The target is a carrier domain-containing protein from a Planctomycetota bacterium.

Target sequence: MVSVSQVALMIEEAIQAVPGSVDDSIRLGNLDGWDSMGLVIFIELVKEKAGAELSVHGLRACGSCADVQQLILAADSN

Starting antibody Fv, numbered sequentially along each chain: VH: QVQLVQSGAELKKPGSSVKVSCKASGYTFTDGFMNWVKQAPGQGLEWIGRIDPEDDNTHYNQDFKDKATLTVDKSTNTAYMELSSLRSEDTAVYYCARNESIYFDDWGQGTLVTVSS VL: DIQMTQSPSTLSASVGDRVTITCKASENIYKFLSWYQQKPGKAPKLLIYGASNLQTGVPSRFSGSGSGTDFTLTISSLQPDDFATYYCGQIYASTATFGQGTKVEVK

Structure prediction before any mutation:
């Protein structure tokens, strides 16, 4: 199962942020690079690493890494 | 089916500007990004930049940020690239190319811009 | 920026040959590498996305492999229609980049 910390690392990779700059508690709306291309890259990373298929609509609704974790877990159980 | 149709060839003098159009059809125009790519005669492909039609957000190759300006008109499903202060090295074929994910799915037919005195 | 280095720059081959083109990224791009084919006077055409997935309508003699930084395009038995220039490309980074191209020409 993907953890909230693993979600933060994948977001960090997707937006090519400085290592360690995305922590579990960050508000995603405040995160530079978490925008249209960042979301597209994240969707592809999640597909590659976890096999789950997410949508841009679902990700735009997430305010936190925990919200994203729940979205991934819901997609995985399908 | 997705189609990207570009405006016709342009012959320009140094110091002038040109605006190339790319009309999109066959998909929801805001579902993806519009990119522009330069190919100088006998050369490879060089990415110029992209625009997100959803919010007009742009990202440019650093080499083109003072040369190219990207815009869209959502009412006509048309993307534009304007090149300013044209010089002979701006002579090239310019392509529009669409990405919805992380690869260029669809390409326009190309627009030849020739800059000569 | 992620630099993409293709080799060889030019490749002479005959119909029926097995052709291999390589592409190296300066940084890890996972499997987020695409291959494009371009014929003279025409736009590039997507052949392979995600390193190994054939685009619709692409003949099965084309295949792609690799991940991370090292990628390969293979044509198992070259056909007359395959004489063209091939580019690898990525848009994983904020600045999209292409390899310098590989021209496959008649031996």
């Amino acid at each position: 199962m993907v953890s909230v910390s693993q979600v933060a690392l994948m977001i960090e990779e997707a937006i090519q942020a400085v290592p360690g700059s995305v922590d579990d508690s960050i508000r995603l709306g405040n995160l530079d690079g978490w925008d249209s291309m960042g979301l597209v890259i994240f969707i592809e990373l999640v597909k590659e690493k976890a096999g789950a298929e997410l949508s841009v609509h679902g990700l735009r609704a997430c305010g936190s890494c925990a919200d994203v974790q729940q979205l991934i877990l819901a997609a995985d159980s399908n | 089916q997705v189609q990207l149709v570009q405006s016709g060839a342009e012959l320009k003098k140094p110091g002038s500007s040109v605006k190339v159009s790319c009309k999109a059809s066959g998909y929801t125009f805001t579902d993806g990004f519009m990119n522009w790519v330069k190919q100088a005669p006998g050369q490879g492909l060089e990415w110029i930049g992209r625009i997100d039609p959803e919010d007009d957000n742009t990202h440019y190759n650093q080499d083109f940020k003072d040369k190219a300006t990207l815009t869209v008109d959502k009412s006509t499903n048309t993307a534009y690239m304007e090149l300013s202060s044209l010089r002979s090295e701006d002579t090239a074929v310019y392509y529009c190319a669409r990405n919805e994910s992380i690869y260029f799915d669809d390409w326009g037919q190309g627009t030849l811009v020739t800059v000569s005195s | 920026d992620i630099q993409m280095t293709q080799s060889p720059s030019t490749l002479s081959a005959s119909v029926g040959d097995r052709v291999t083109i390589t592409c190296k990224a300066s940084e890890n791009i996972y499997k987020f590498l695409s291959w494009y084919q371009q014929k003279p006077g025409k736009a590039p055409k997507l052949l392979i996305y995600g390193a190994s997935n054939l685009q619709t309508g692409v003949p099965s003699r084309f295949s792609g492999s690799g991940s991370g930084t090292d990628f390969t395009l293979t044509i198992s038995s070259l056909q007359p229609d395959d004489f063209a220039t091939y580019y690898c490309g990525q848009i994983y980074a904020s600045t999209a980049t292409f390899g310098q191209g590989t021209k496959v020409e008649v031996k």

Every structure and binding verdict here is a prediction from a modeled interface, not a measurement.

## Variant 1

Q: For predicted binding, is heavy F33Y/S101E with light K31S a gain, a loss or neutral?

A: A large loss. In the starting design, heavy Phe33 rests against target Ser36, Met37 and Val40, heavy Ser101 hydrogen-bonds to target Glu44, and light Lys31 grazes target Glu48. A glutamate at heavy 101 might repel Glu44, but the variant has no reliable placement to check.

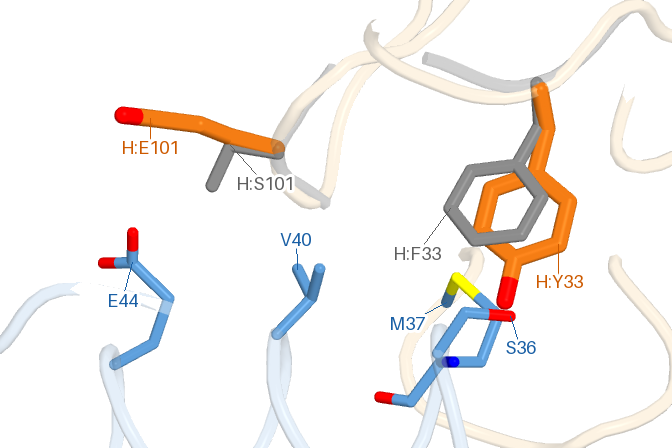
Heavy F33Y/S101E overlaid on the earlier pose near target Met37 and Glu44, with old side chains gray, new ones orange and target residues blue. The close-ups each come from a single predicted structure, whose polar contacts are dashed; the text counts only contacts that most of the models share.

## Variant 2

Q: Which tag fits heavy F33Y/S101Y with light Y92N: better, worse or tie?

A: Worse, by a wide predicted margin. Both heavy side chains grow, while light 92 loses the ring that lies against target Ile41. Crowding and lost packing are plausible, though the new contacts are uncertain.

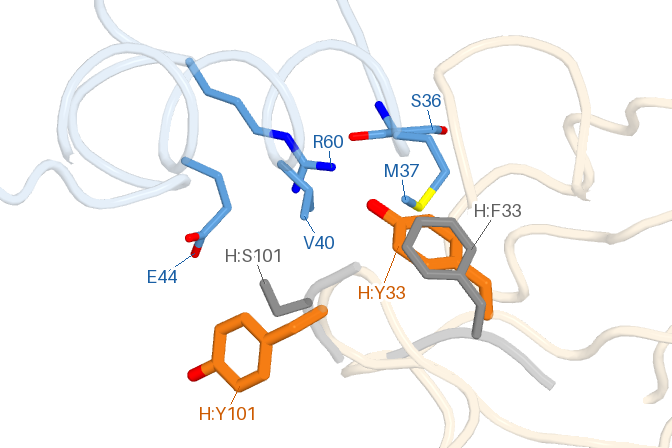
Heavy F33Y/S101Y near target Ser36, Met37, Val40, Glu44 and Arg60.

## Variant 3

Q: After heavy F33W/N99M with light F32A, is the binder expected to attach better?

A: No, far less well, and without a dependable pose. Alanine probably cannot replace light Phe32 against target Glu44 and Leu45, and the larger heavy residues may crowd target Met37.

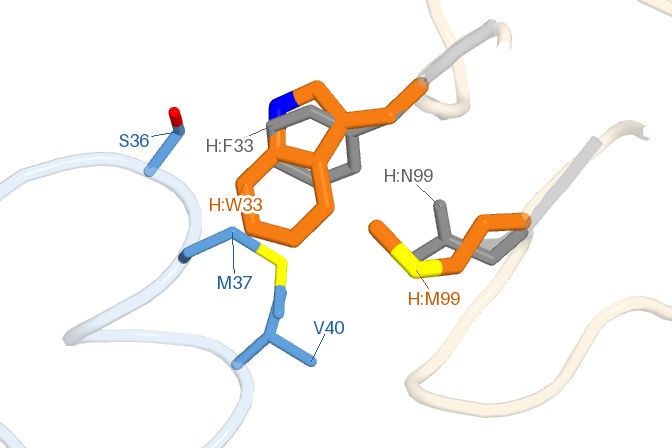
Heavy F33W/N99M overlaid on the earlier pose near target Ser36, Met37 and Val40.

## Variant 4

Q: Briefly, what does light Y30F/F32N/A93T do to predicted binding?

A: Impairs it greatly. Light Tyr30 hydrogen-bonds to target Glu13 and, like light Phe32, touches target Leu45. Removing a hydroxyl from one and a ring from the other may undermine this patch, but the model cannot place the variant reliably.

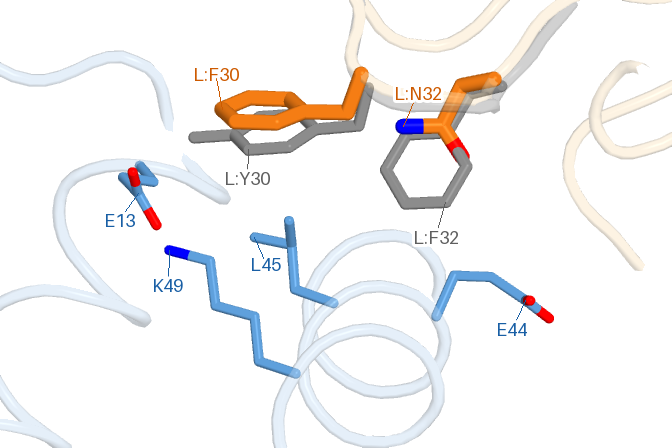
Light Y30F/F32N overlaid on the earlier pose near target Glu13, Glu44, Leu45 and Lys49.

## Variant 5

Q: Would heavy S101N with light K31F/A93Q make modeled binding worse or better?

A: Much worse. The edits replace the serine bonded to target Glu44 and two residues that only skim target Glu48 and Gln16. With no trustworthy pose, the contacts cannot explain the drop.

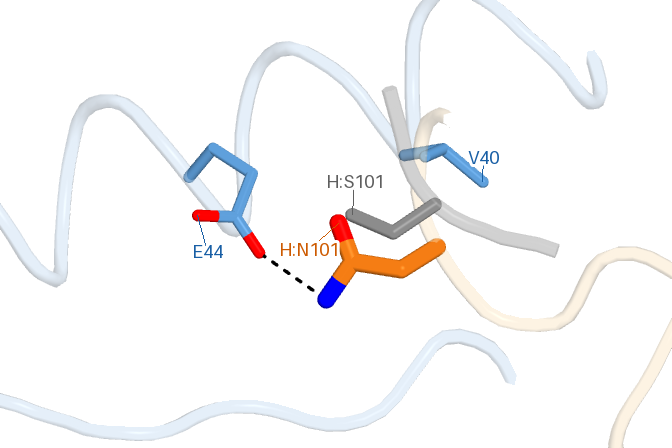
Heavy S101N beside target Val40 and Glu44.

## Variant 6

Q: Is heavy D52H/S101Y with light K31V a gain, a loss or neutral?

A: A large predicted loss, so the starting design remains the running best. Heavy Asp52 and Ser101 hydrogen-bond to target Ser36 and Glu44, respectively. Bulky rings could disrupt both bonds, although the variant's geometry is unresolved.

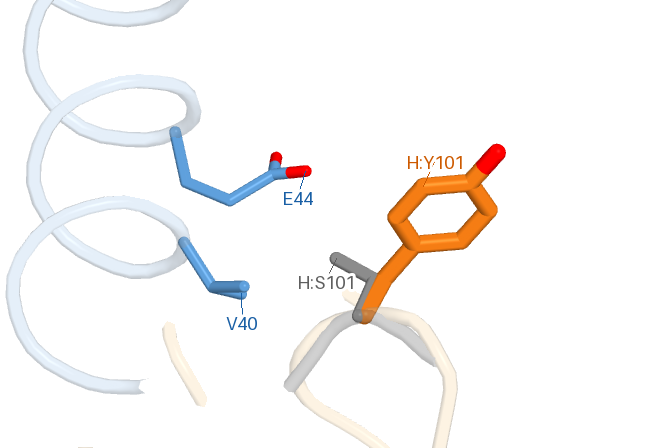
Heavy S101Y overlaid on the earlier pose near target Val40 and Glu44.

## Variant 7

Q: Better, worse or tie for heavy I102L with light I91L/S94R?

A: Far better in the prediction, and all three edits enter the running best. Where light Ser94 only brushes target Gln16, the long, positive arginine forms a salt bridge with target Asp35 and a hydrogen bond to the target backbone at Gly33. Heavy Leu102 keeps contact with target Glu44 and adds hydrophobic Ile41.

Light 91 still just grazes target Met37, and light Tyr92 loses its backbone hydrogen bond to target Gln16. The new contacts probably outweigh that loss, but no edit can take sole credit.

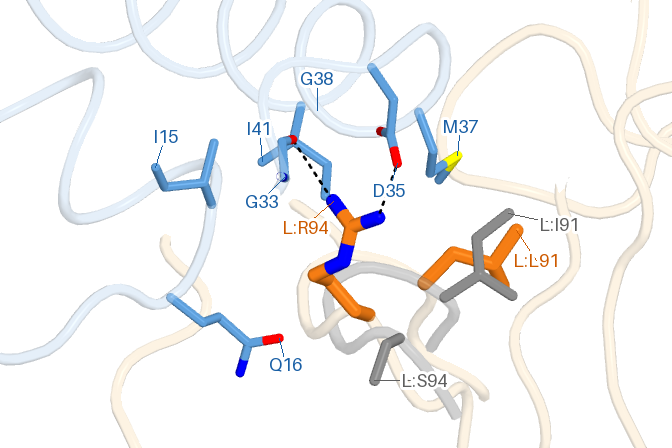
Light I91L/S94R near target Gln16, Gly33, Asp35 and Met37.

## Variant 8

Q: Does the binder attach better after heavy N57T/S101F with light R94A?

A: No, it is predicted to attach far less well. Light Ala94 cannot reach target Gly33 or Asp35, and heavy Thr57 loses a faint contact with Asp35. Heavy Phe101 trades the hydrogen bond to target Glu44 for glancing contacts. Losing these polar links together likely accounts for the drop.

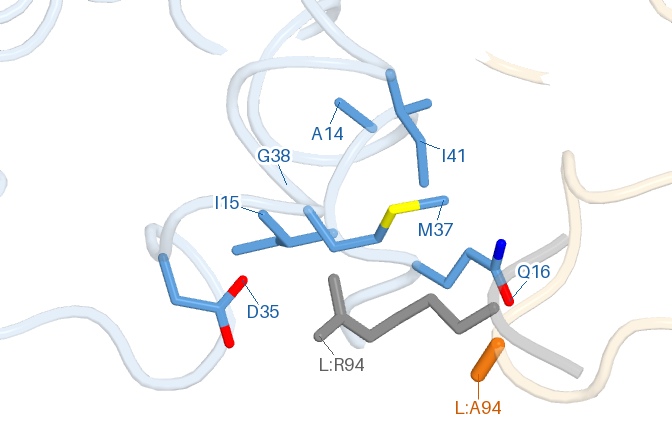
Light R94A near target Gln16, Asp35 and Met37.

## Variant 9

Q: In short, how does heavy F33E/N57K with light K31R affect computed binding?

A: Impairs it. Heavy Glu33 hydrogen-bonds to target Ser36 and still touches Met37, but loses Val40. Light Arg31 gains a salt bridge with target Glu48, while heavy Lys57 finds no lasting partner. The polar gains apparently fail to make up for the lost ring.

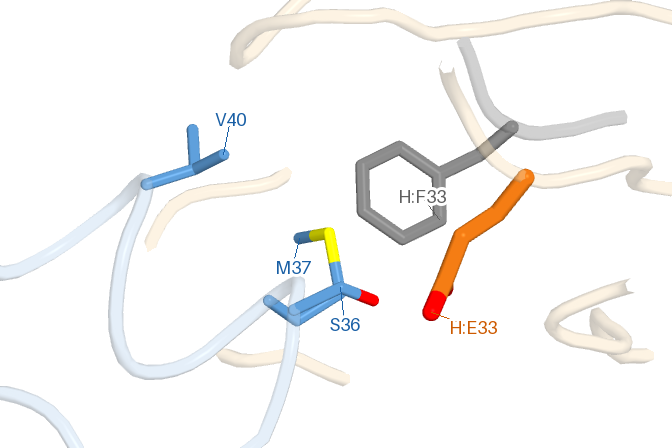
Heavy F33E beside target Ser36, Met37 and Val40.

## Variant 10

Q: Would heavy F33Y/S101W with light R94A make a worse binder or a better one?

A: Worse, by prediction. Heavy Tyr33 hydrogen-bonds to the backbone of target Met37, and heavy Trp101 covers target Val40, Ile43 and Glu44. However, the hydrogen bonds from heavy 101 to Glu44 and heavy Asp52 to target Ser36 vanish, as do light Arg94's links to target Gly33 and Asp35. Extra packing seems a poor exchange for them.

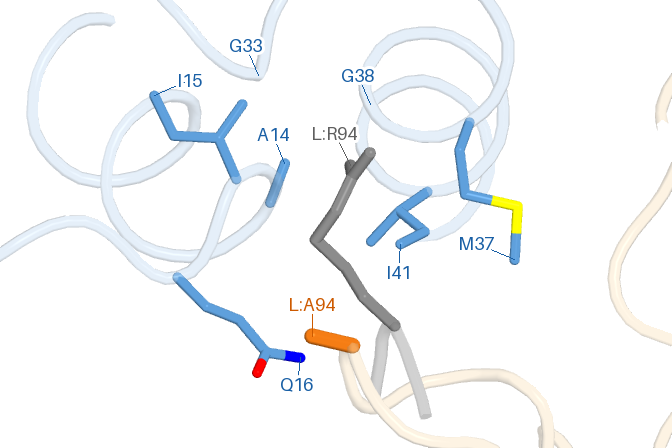
Light R94A near target Gln16, Gly33 and Met37.

## Variant 11

Q: Does light A93Q count as a gain, a loss or neutral?

A: A predicted gain, and it joins the running best. Alanine hardly reaches target Gln16, whereas the longer glutamine settles against it, which likely explains the benefit. The same edit appears in variant 5, where its companions or the different background may mask its value.

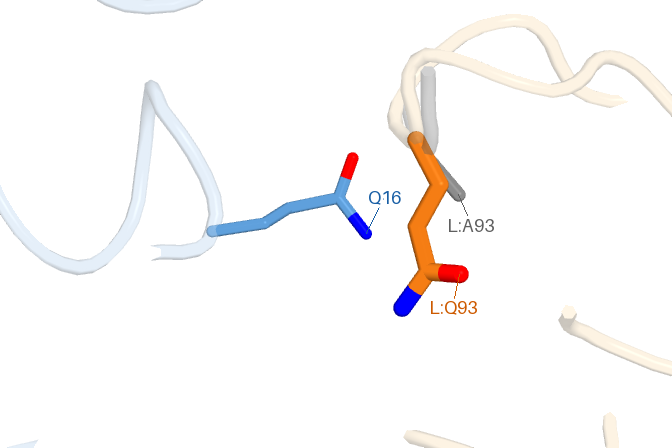
Light A93Q beside target Gln16.

## Variant 12

Q: How should heavy L102M with light F32R/R94H be tagged: better, worse or tie?

A: Far worse in the model, with no credible pose. The edits disturb heavy Leu102 against target Ile41 and Glu44, and light Phe32 against target Glu44 and Glu48. Histidine, shorter than arginine and mostly neutral, is also unlikely to preserve the salt bridge to target Asp35.

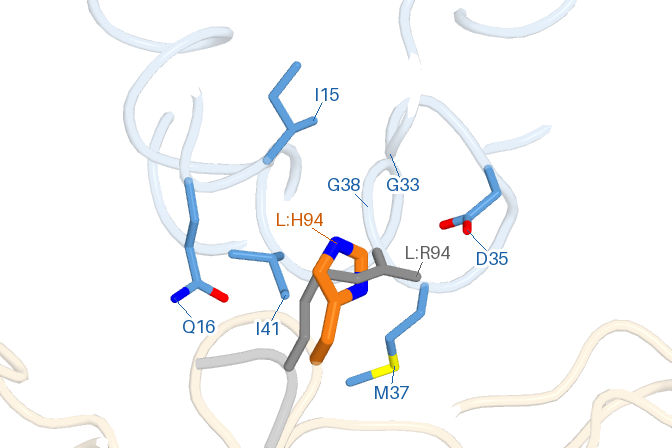
Light R94H overlaid on the earlier pose near target Gln16, Gly33 and Asp35.

## Variant 13

Q: Is the binder predicted to attach better after heavy T58P?

A: No, about as before, and the edit is not kept. Neither threonine nor proline makes sustained contact with the target here, which probably explains the tie.

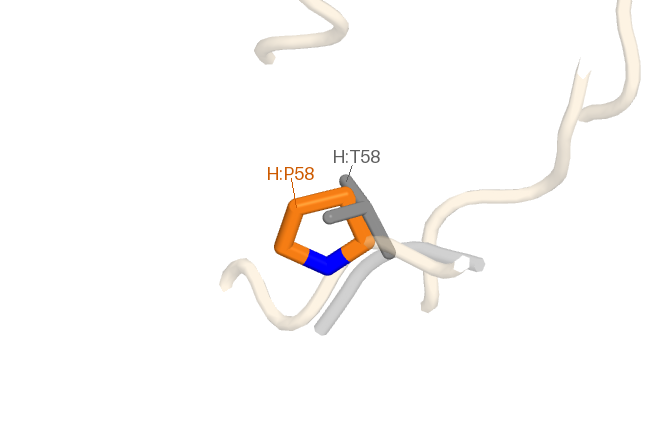
Heavy T58P, with no target residue close enough to draw.

## Variant 14

Q: Briefly: light F32P and predicted binding?

A: Impairs it severely. The phenylalanine ring lies along target Glu44 and Glu48, whose side chains offer carbon surface below their charged tips. Proline makes no stable contact, and light Tyr92 also loses its packing against target Glu13. The missing ring, a distorted loop or both could be responsible.

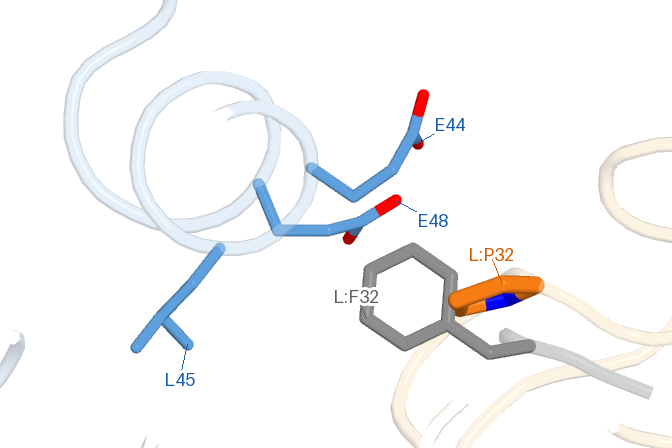
Light F32P near target Glu44, Leu45 and Glu48.

## Variant 15

Q: Hypothetically, would heavy F33S with light F32W/Q93S bind worse or better?

A: Much worse, the model predicts. Heavy Ser33 gives up target Met37 and Val40, light Trp32 keeps target Glu44 but not Glu48, and light Ser93 scarcely reaches target Gln16. New salt bridges, from heavy Glu54 to target Arg60 and light Lys31 to Glu48, apparently cannot offset the lost packing.

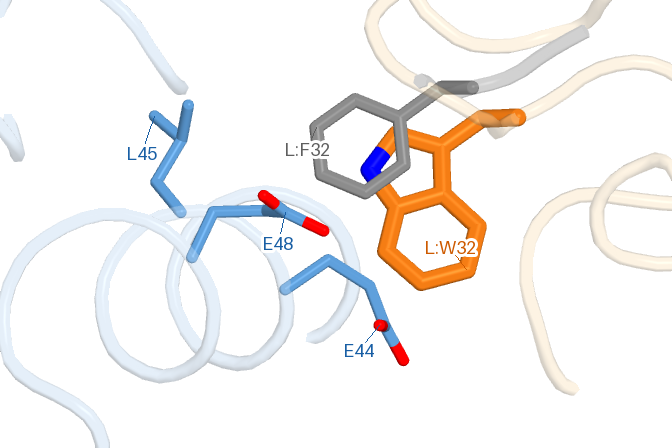
Light F32W near target Glu44, Leu45 and Glu48.

## Variant 16

Q: Gain, loss or neutral for light Y92V/Q93V/R94L?

A: A large computed loss. Light Tyr92 now hydrogen-bonds to target Glu13 and lies against both it and Ile41, while valine only grazes Ile41. Light Val93 retains contact with target Gln16. Light Leu94 meets target Met37 but forfeits the polar links to Gln16, Gly33 and Asp35. This loop seems to need reach and some polarity.

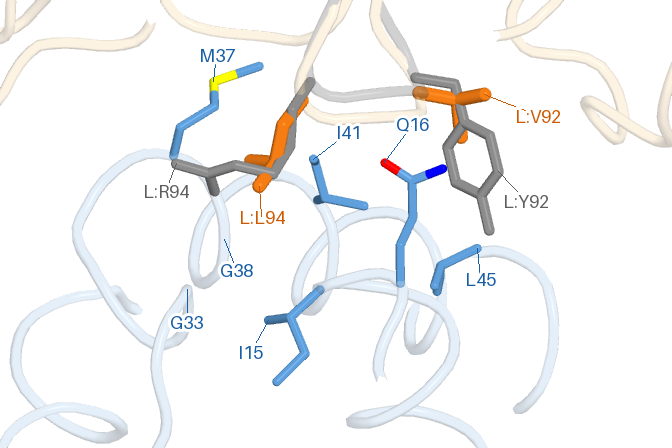
Light Y92V/R94L near target Gln16, Gly33, Met37 and Ile41.

## Variant 17

Q: Is heavy F33Y/L102F with light Q93G better, worse or a tie?

A: Far worse for predicted binding. Glycine removes the side chain resting on target Gln16, and the larger heavy residues may fit poorly around target Met37 and Ile41. No convincing pose emerges, so the cause stays open.

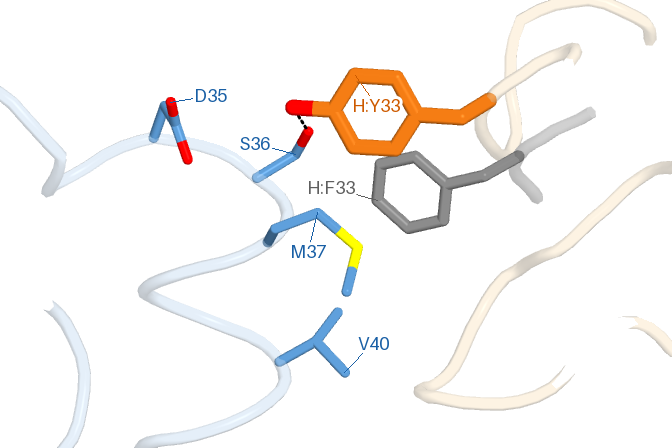
Heavy F33Y near target Asp35, Ser36, Met37 and Val40.

## Variant 18

Q: With heavy N57K and light Y92F/T95P, is the binder expected to attach better?

A: Yes, and all three edits are kept. Where heavy Asn57 only brushes target Asp35, lysine forms a salt bridge and also hydrogen-bonds to the target backbone at Asp32. Light Arg94 loses its own bridge to Asp35. Lys57 makes no such contacts in variant 9, so its role appears to depend on context.

Light Phe92 gives up the hydrogen bond to target Glu13 but packs against Glu13, Ile41 and now Leu45, which light Phe32 also reaches. Light 95 has no consistent target contact before or after. Charge pairing and hydrophobic packing may both help, but their shares cannot be separated.

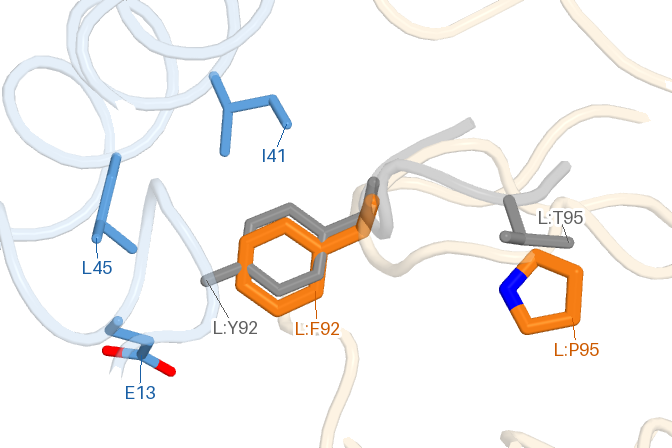
Light Y92F/T95P with target Glu13, Ile41 and Leu45.

## What the target wants

The overall best is variant 18, predicted to bind far better than the start. It carries heavy N57K/I102L and light I91L/Y92F/A93Q/S94R/T95P.

Final sequence: VH: QVQLVQSGAELKKPGSSVKVSCKASGYTFTDGFMNWVKQAPGQGLEWIGRIDPEDDKTHYNQDFKDKATLTVDKSTNTAYMELSSLRSEDTAVYYCARNESLYFDDWGQGTLVTVSS VL: DIQMTQSPSTLSASVGDRVTITCKASENIYKFLSWYQQKPGKAPKLLIYGASNLQTGVPSRFSGSGSGTDFTLTISSLQPDDFATYYCGQLFQRPATFGQGTKVEVK

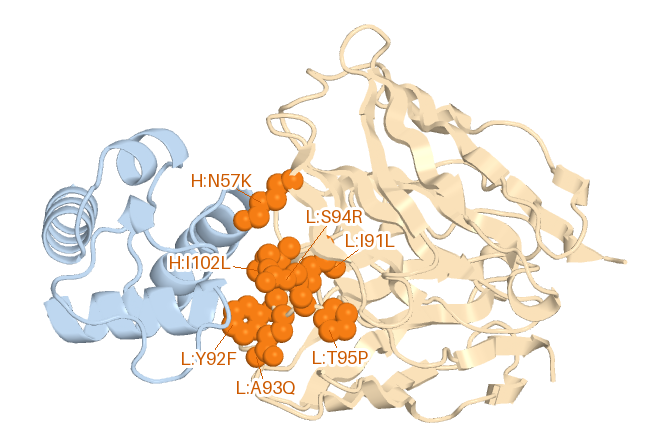
The final complex, with the target pale blue, the binder pale orange and side chains that differ from the start as orange spheres.

The predictions favor aromatic and hydrophobic side chains along the target's helices. Heavy Phe33 covers target Met37 and Val40, heavy Leu102 and light Phe92 share target Ile41, and light Tyr30 and Phe32 lie against target Leu45 and Glu48.

Around that core, they favor well-placed polar groups: heavy Asp52 for target Ser36, small heavy Ser101 for target Glu44, and light Gln93 and Arg94 beside target Gln16. Target Asp35 suits a long, positive partner, supplied first by light Arg94 and finally by heavy Lys57.

The predictions argue against proline at light 32 and against sacrificing ring packing for salt bridges elsewhere. Every variant replacing heavy Phe33, heavy Ser101 or light Arg94 also fares worse, though always alongside other edits, so keeping them is a sensible default rather than a demonstrated requirement.